The target was a HicB family antitoxin from a type II toxin-antitoxin system of Bacteroidota. Its binding site spanned a set of strands bearing aromatic side chains, the neighbouring loops, and a helix with both acidic and basic residues.

Target sequence: MEQMKIASEKIVPIDFDAEELPVEIRELRPVVFREETSYWCLLGPDPHRGIFGNGESVADALEDWLVNLRKRLKQSDENDEVLNYIRDSLNASNRDVW

The starting design was an 85-residue minibinder: SMTKREILEEIFSMLEEAVREVDGMFLSEEEKRIAVGRLSYDRMFALFRKYGVEAAIDQQLKLIEAVRNRSVRRIREALEEIMSN

Here is the predicted structure of the unmutated complex.
Amino acid sequence: MEQMKIASEKIVPIDFDAEELPVEIRELRPVVFREETSYWCLLGPDPHRGIFGNGESVADALEDWLVNLRKRLKQSDENDEVLNYIRDSLNASNRDVW
Amino acid sequence: SMTKREILEEIFSMLEEAVREVDGMFLSEEEKRIAVGRLSYDRMFALFRKYGVEAAIDQQLKLIEAVRNRSVRRIREALEEIMSN
């Protein structure tokens, strides 16, 4: 899956291994970046194809992103490459290889 | 099939309604910025996907900021740029 390229100086480092984070955030590891006066959280090539969130703080951007992710997961669009990647990533821990 | 102008007007009408709804709420300006995004961004981009709208990343961010600021004029300007692609 293609991820939007963001200038490294705008990227906010996140400890995605922190146990208090929701599983979706820990597994999908969306990019958080600062733009102007707010924080953005994005997984995917751009806001319209991907999942994005926006907020006044890092925590707010992640929460908005998580709400939007959960709404998007209710949609059925077999041509949505971002949605397919997300479902595969979240289901990977339950796969068994026989 | 819909023309670019018809697509623009559908998206603009939805965003204008969202802005009007939020402006009527008893919320602080910060709360209104959050509320309008939560009311509109998913619907706005679902329409982009439905109609195959293409927009550069900076055009998308400009539109998002216009919505966040609840500026009907800036929303139309950003949509017109996108639909002229």
């Amino acid at each position: 899956m293609e991820q939007m390229k963001i200038a490294s100086e705008k990227i906010v480092p996140i400890d995605f291994d922190a146990e208090e984070l929701p599983v979706e955030i820990r597994e999908l590891r969306p990019v958080v970046f600062r733009e102007e006066t707010s924080y953005w959280c994005l997984l995917g090539p751009d806001p319209h194809r991907g999942i994005f969130g926006n907020g006044e703080s890092v925590a707010d951007a992640l929460e908005d992103w998580l709400v939007n992710l959960r709404k998007r997961l209710k949609q059925s669009d077999e041509n949505d490459e971002v949605l397919n990647y997300i479902r595969d990533s979240l289901n990977a821990s339950n796969r068994d290889v026989w | 099939s819909m023309t670019k102008r018809e697509i623009l007007e559908e998206i603009f009408s939805m965003l204008e309604e969202a802005v009007r709804e939020v402006d009527g709420m008893f919320l602080s300006e910060e709360e209104k910025r959050i509320a309008v995004g939560r009311l509109s961004y998913d619907r706005m981009f679902a329409l982009f996907r439905k109609y195959g709208v293409e927009a550069a990343i900076d055009q998308q961010l400009k539109l998002i900021e216009a919505v966040r600021n609840r500026s009907v004029r800036r929303i139309r300007e950003a949509l017109e740029e996108i639909m002229s692609n």

The binder presented its second and third helices to target W40 and F52 on the strands and to the target loop containing D46, P47 and H48. Each round mutated the best design so far, the incumbent. All structures and outcomes were computed predictions, and none was tested by experiment.

Round 1 introduced Q60Y/R68Q in helix 3. Binder Q60 had lain against target D46, P47 and H48, hydrogen-bonding to the histidine's backbone and side chain, while R68 had bonded to target N54 and paired with E56. The prediction was a worse binder, and the starting design stayed. The variant could not be placed reliably on the target. Lost polar contacts were a plausible cause, though neither mutation could be singled out.

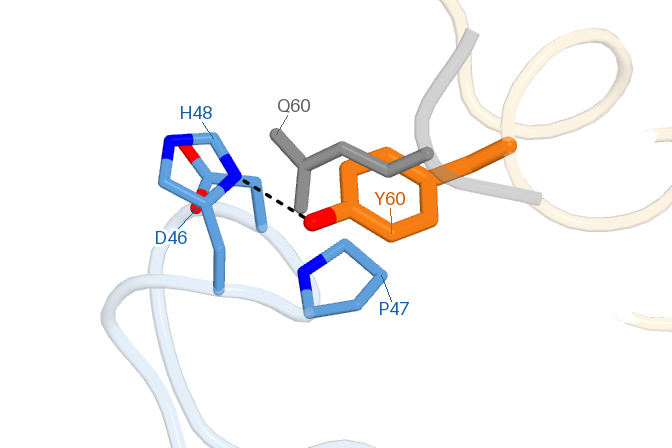
Q60Y beside target D46, P47 and H48, with the old side chain gray, the new one orange and target residues blue. In every panel, a dashed line is a polar contact in that particular model; only those that persist from model to model count as bonds in the text.

Round 2 made E30D in helix 2, shortening a side chain that had only grazed target E56. Owing to this mutation, the modelled complex strengthened, and the variant became the incumbent. Binder D30 sat near the like charge of target E56, so the contacts did not explain the gain.

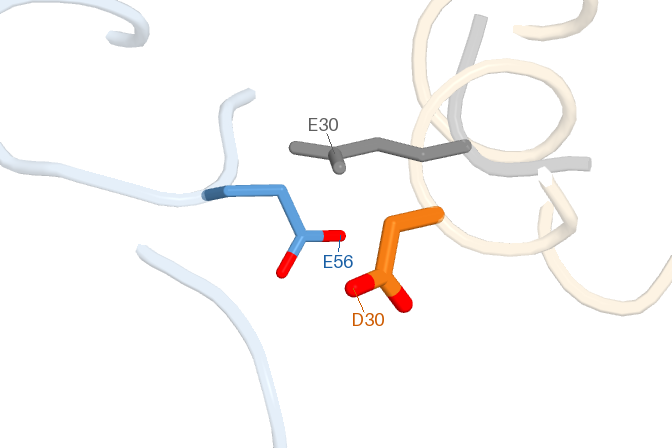
E30D beside target E56.

Round 3 tried I57F in helix 3, where isoleucine had rested on target M4. The predicted hold on the target was looser, and I57 was retained. The ring reached target M4, I6, F33, L42, D46 and P47, and binder F45 gained contact with target F52. This broader packing left the setback unexplained.

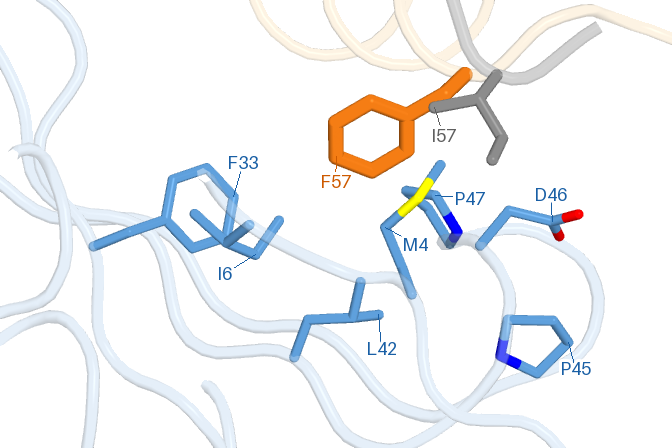
I57F among target M4, I6, F33, L42, P45, D46 and P47.

Round 4 reversed a charge in helix 2 with R49D. The arginine had bonded to the backbone of target H48 while lying against target R72. The mutation rendered the binder more potent in predicted binding and was carried forward. D49 hydrogen-bonded to target H48, whose side chain lost its bond to binder Q60. Binder I57 also reached target D46, and E65 bonded to target S38. Relief of the repulsion between the arginines probably contributed.

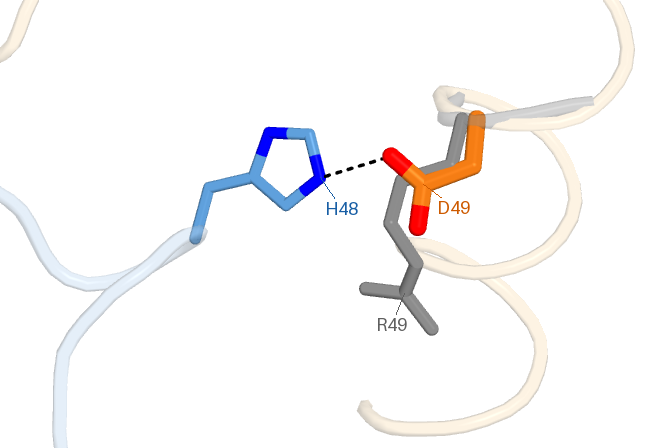
R49D beside target H48, with the old binder laid onto the new pose.

Round 5 tested Q60L, replacing the glutamine that fitted against target D46, P47 and H48 and still bonded to the H48 backbone. The computed result was a far worse binder, and Q60 stayed. Leucine kept contact only with target D46. Similar in size but unable to hydrogen-bond through its side chain, it suggested that this loop needed the amide.

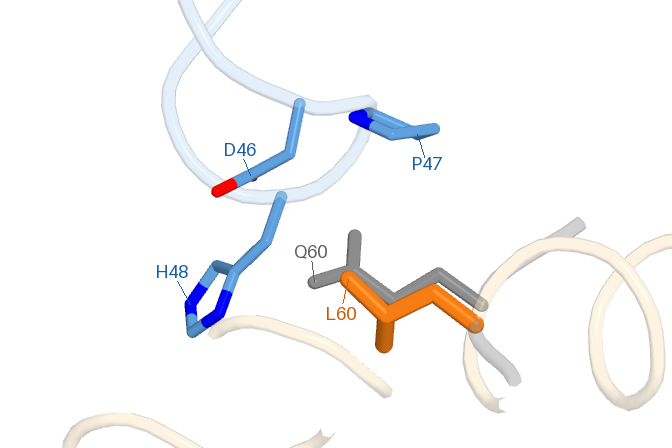
Q60L beside target D46, P47 and H48.

Round 6 combined R33M/E65K. Binder R33, in helix 2, had formed a salt bridge with target E56, and E65, in helix 3, had bonded to target S38. With these mutations the predicted complex weakened, and both were dropped. M33 scarcely reached target E56, whereas K65 paired with target E36 and binder R38 with target D64. The new salt bridges apparently did not compensate for what was lost.

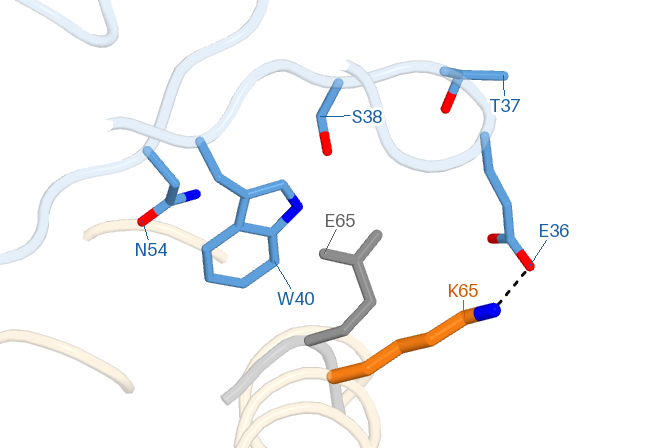
E65K among target E36, T37, S38, W40 and N54.

Round 7 made D42Y in helix 2, where the aspartate had formed a salt bridge with target K71. The expected hold was far looser, and the incumbent stood. No dependable binding arrangement emerged. Loss of the charge pair, the bulk of the ring, or both could have been responsible.

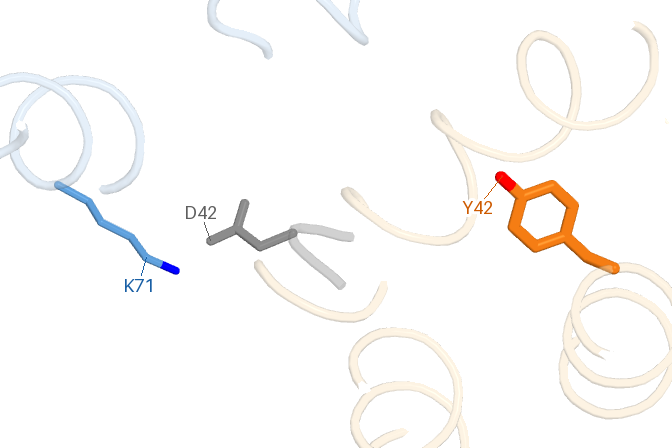
D42Y beside target K71, with the variant laid onto the earlier design's pose.

Round 8 introduced F45D/Q60K. Binder F45, in helix 2, had covered target P47, H48 and F52, while Q60 had engaged the same loop. The pair rendered the binder far less potent in modelled binding and was discarded. The variant's placement was uncertain. Burying charges where neutral groups had packed was probably costly, since charged groups give up water reluctantly.

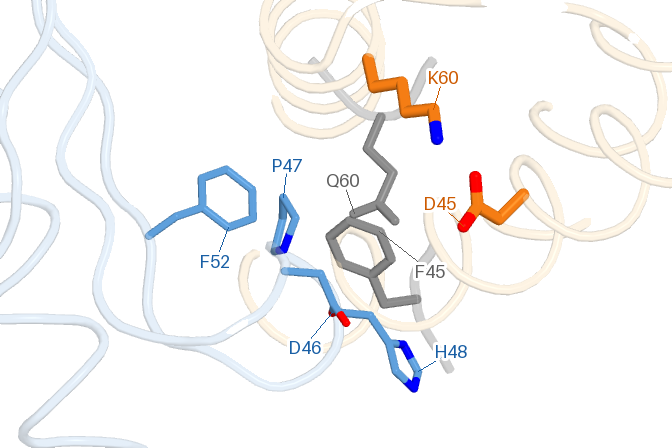
Q60K and F45D beside target D46, P47, H48 and F52.

Round 9 tried Q60H, exchanging the amide bonded to the backbone of target H48 for a polar ring. The prediction was a far worse binder, with no trustworthy pose, and glutamine remained. Polarity alone seemed insufficient. Taken with Q60L, the result suggested that the reach and hydrogen-bond geometry of glutamine both mattered.

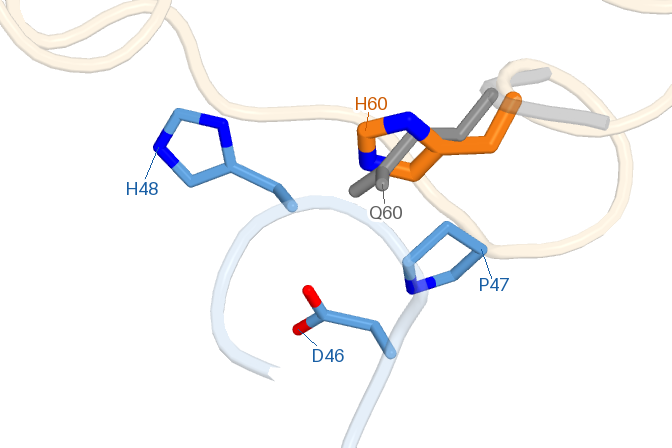
Q60H beside target D46, P47 and H48.

Round 10 paired F48T/I57K. Binder F48, in helix 2, had leaned on target H48, and I57 on target M4 and D46. Owing to the pair, the computed complex weakened, and neither was kept. T48 only brushed the histidine, while K57 retained the isoleucine's neighbours. Binder R38 and L61 gained contacts with target D64 and M4, respectively, but E65 lost its bond to target S38, and R68 its side-chain bond and packing with target N54. Reduced hydrophobic packing and these lost bonds may both have counted.

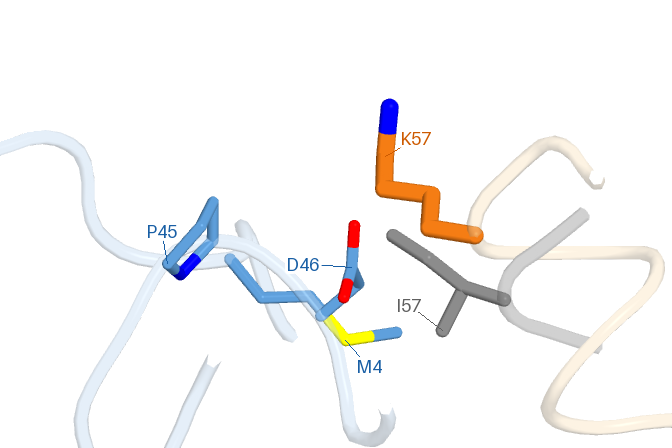
I57K beside target M4, P45 and D46.

Round 11 made R38L/F48W in helix 2. Binder R38 had been in marginal contact with target D64 and V67, and F48 had rested on target H48. The predicted hold became far looser, leaving the incumbent in place. The variant had no well-defined position on the target. Tryptophan may have been too large beside the histidine, although it was not tested alone.

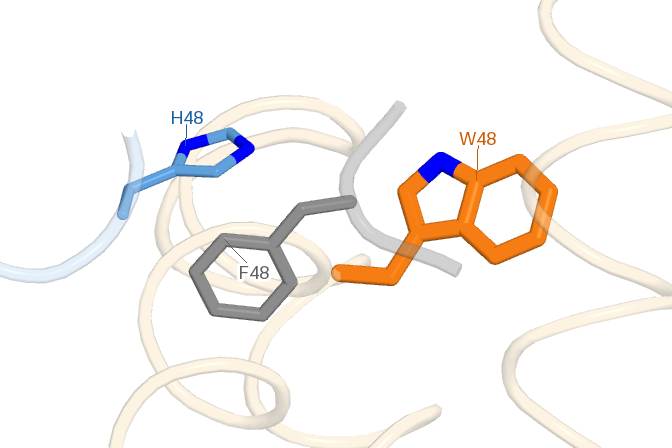
F48W beside target H48, with the variant laid onto the earlier design's pose.

Round 12 tested F45N/R68M, replacing the ring over target P47, H48 and F52 and the arginine bonded to the backbone and side chain of target N54. Together they rendered the binder far less potent in predicted binding, and both were rejected. No reliable complex was obtained. Each mutation removed the chemistry behind an existing contact, so either could have caused the decline.

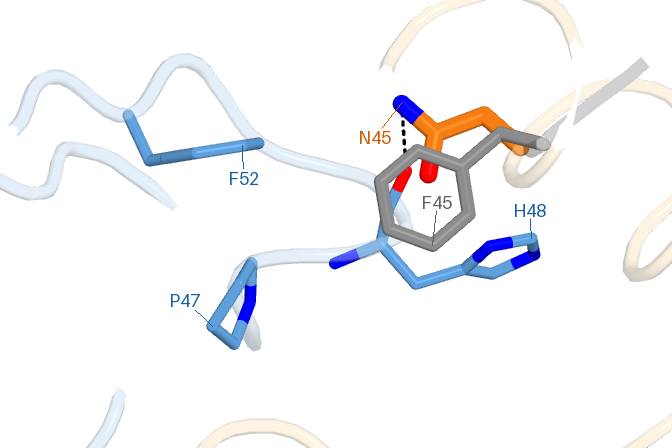
F45N beside target P47, H48 and F52.

Round 13 combined R38L/R68Q, altering the arginine that skimmed target D64 and V67 and the one that held target N54. The modelled outcome was a worse binder, and the incumbent continued. The variant sat differently on the target, with neither new side chain in lasting contact. Loss of the bonds to target N54 was a plausible, but unisolated, cause.

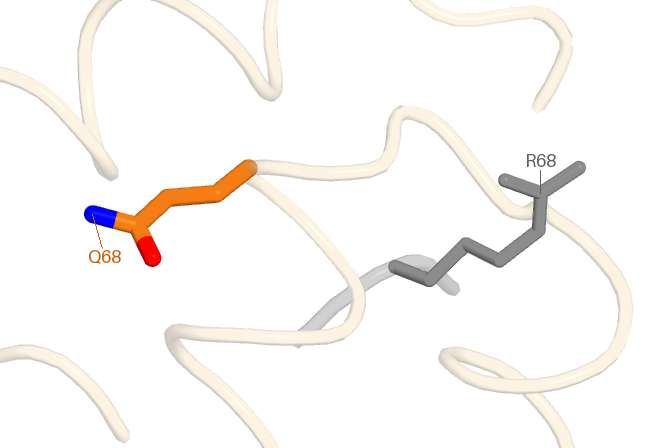
R68Q, with the old binder laid onto the new pose and no target residue near enough to be drawn.

Round 14 introduced D30R/I57F. Binder D30 had hardly touched target E56, and I57 had lain against target M4 and D46. With this pair the predicted complex strengthened greatly, and the variant became the incumbent. R30 formed a salt bridge with target D60, and F57 spread across target M4, I6, F33, L42, D46 and P47. Binder R38 also engaged target D64 and V67, and binder Q60 bonded to target D46.

I57F alone had been unfavorable in round 3 despite touching the same residues. Its value may therefore have depended on R30 or the intervening R49D, or the new salt bridge may have supplied the gain.

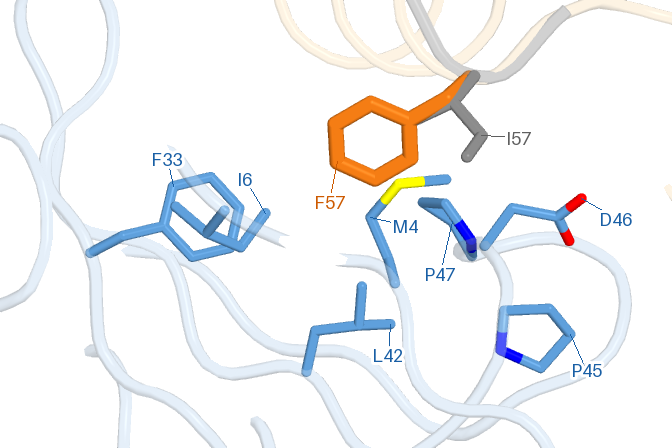
I57F among target M4, I6, F33, L42, P45, D46 and P47.

Round 15 made Y41D in helix 2, where tyrosine had packed against target F52. The computed hold was tighter, and the mutation was adopted. D41 still touched F52 but lay near the like charge of target D64. Binder R33 traded its salt bridge with target E56 for packing there and a bond to target N54. Binder R68 gained a bond to the N54 backbone, and F57 lost contact with target F33. The local contacts did not explain the improvement, though a smaller residue may have let the interface settle differently.

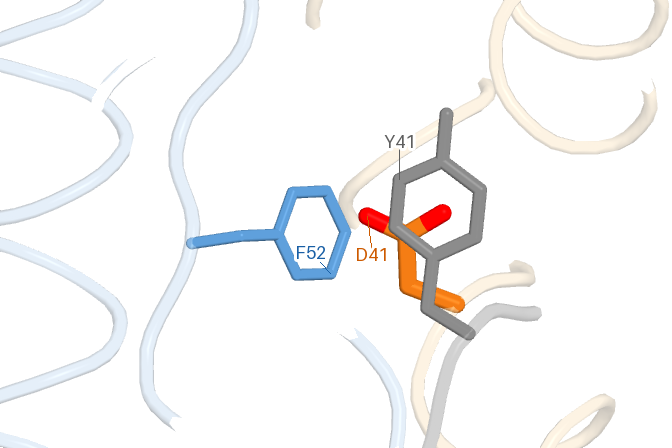
Y41D beside target F52.

Round 16 tried R38E, reversing the charge of a residue that had paired with target D64 and rested on V67. The mutation left the binder about equally potent in predicted binding, and the incumbent was retained. E38 made no persistent contact, while binder R33 gained packing against target G55. The salt bridge from position 38 apparently contributed little on balance.

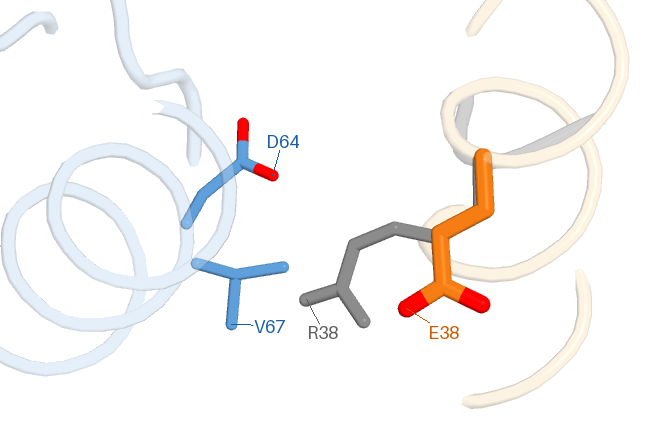
R38E beside target D64 and V67.

The best design was that of round 15, which differed from the start by E30R/Y41D/R49D/I57F and was predicted to bind far better, with a confidently modelled interface.

Final sequence: SMTKREILEEIFSMLEEAVREVDGMFLSEREKRIAVGRLSDDRMFALFDKYGVEAAFDQQLKLIEAVRNRSVRRIREALEEIMSN

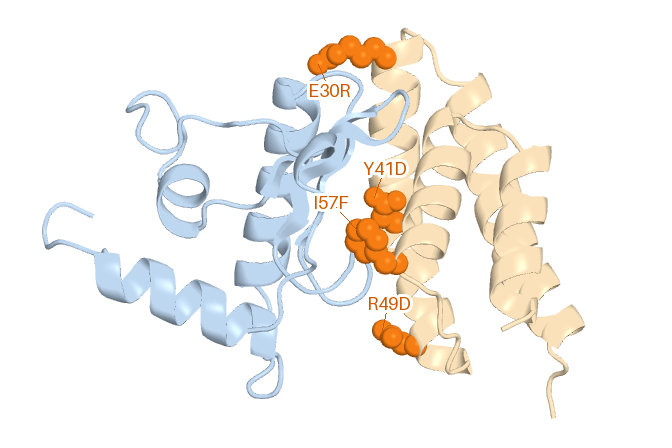
The whole final complex, with the target pale blue, the binder pale orange and the side chains that differ from the start as orange spheres.

Against this target, the predictions most clearly favored glutamine at binder position 60, bonded to the target loop from D46 to H48, and aspartate at 42, opposite target K71. They also favored aspartate over arginine at 49, near target H48, and over tyrosine at 41. Arginine at 30, facing target D60, and phenylalanine at 57, in the patch around target M4, I6 and L42, were favored together. Support for phenylalanines at 45 and 48 against the loop, arginines at 33 and 68 near target N54, and glutamate at 65 near target S38 came only from paired mutations. Binder L61 and I64 covered target W40 and P47 but were never varied, while position 38 tolerated charge reversal.

The changes to avoid, by these predictions, were replacing binder Q60, putting a bulky ring at 42 and, less certainly, making 45 polar, resizing 48 or removing the arginine at 68. Additional contacts alone did not ensure better predicted binding.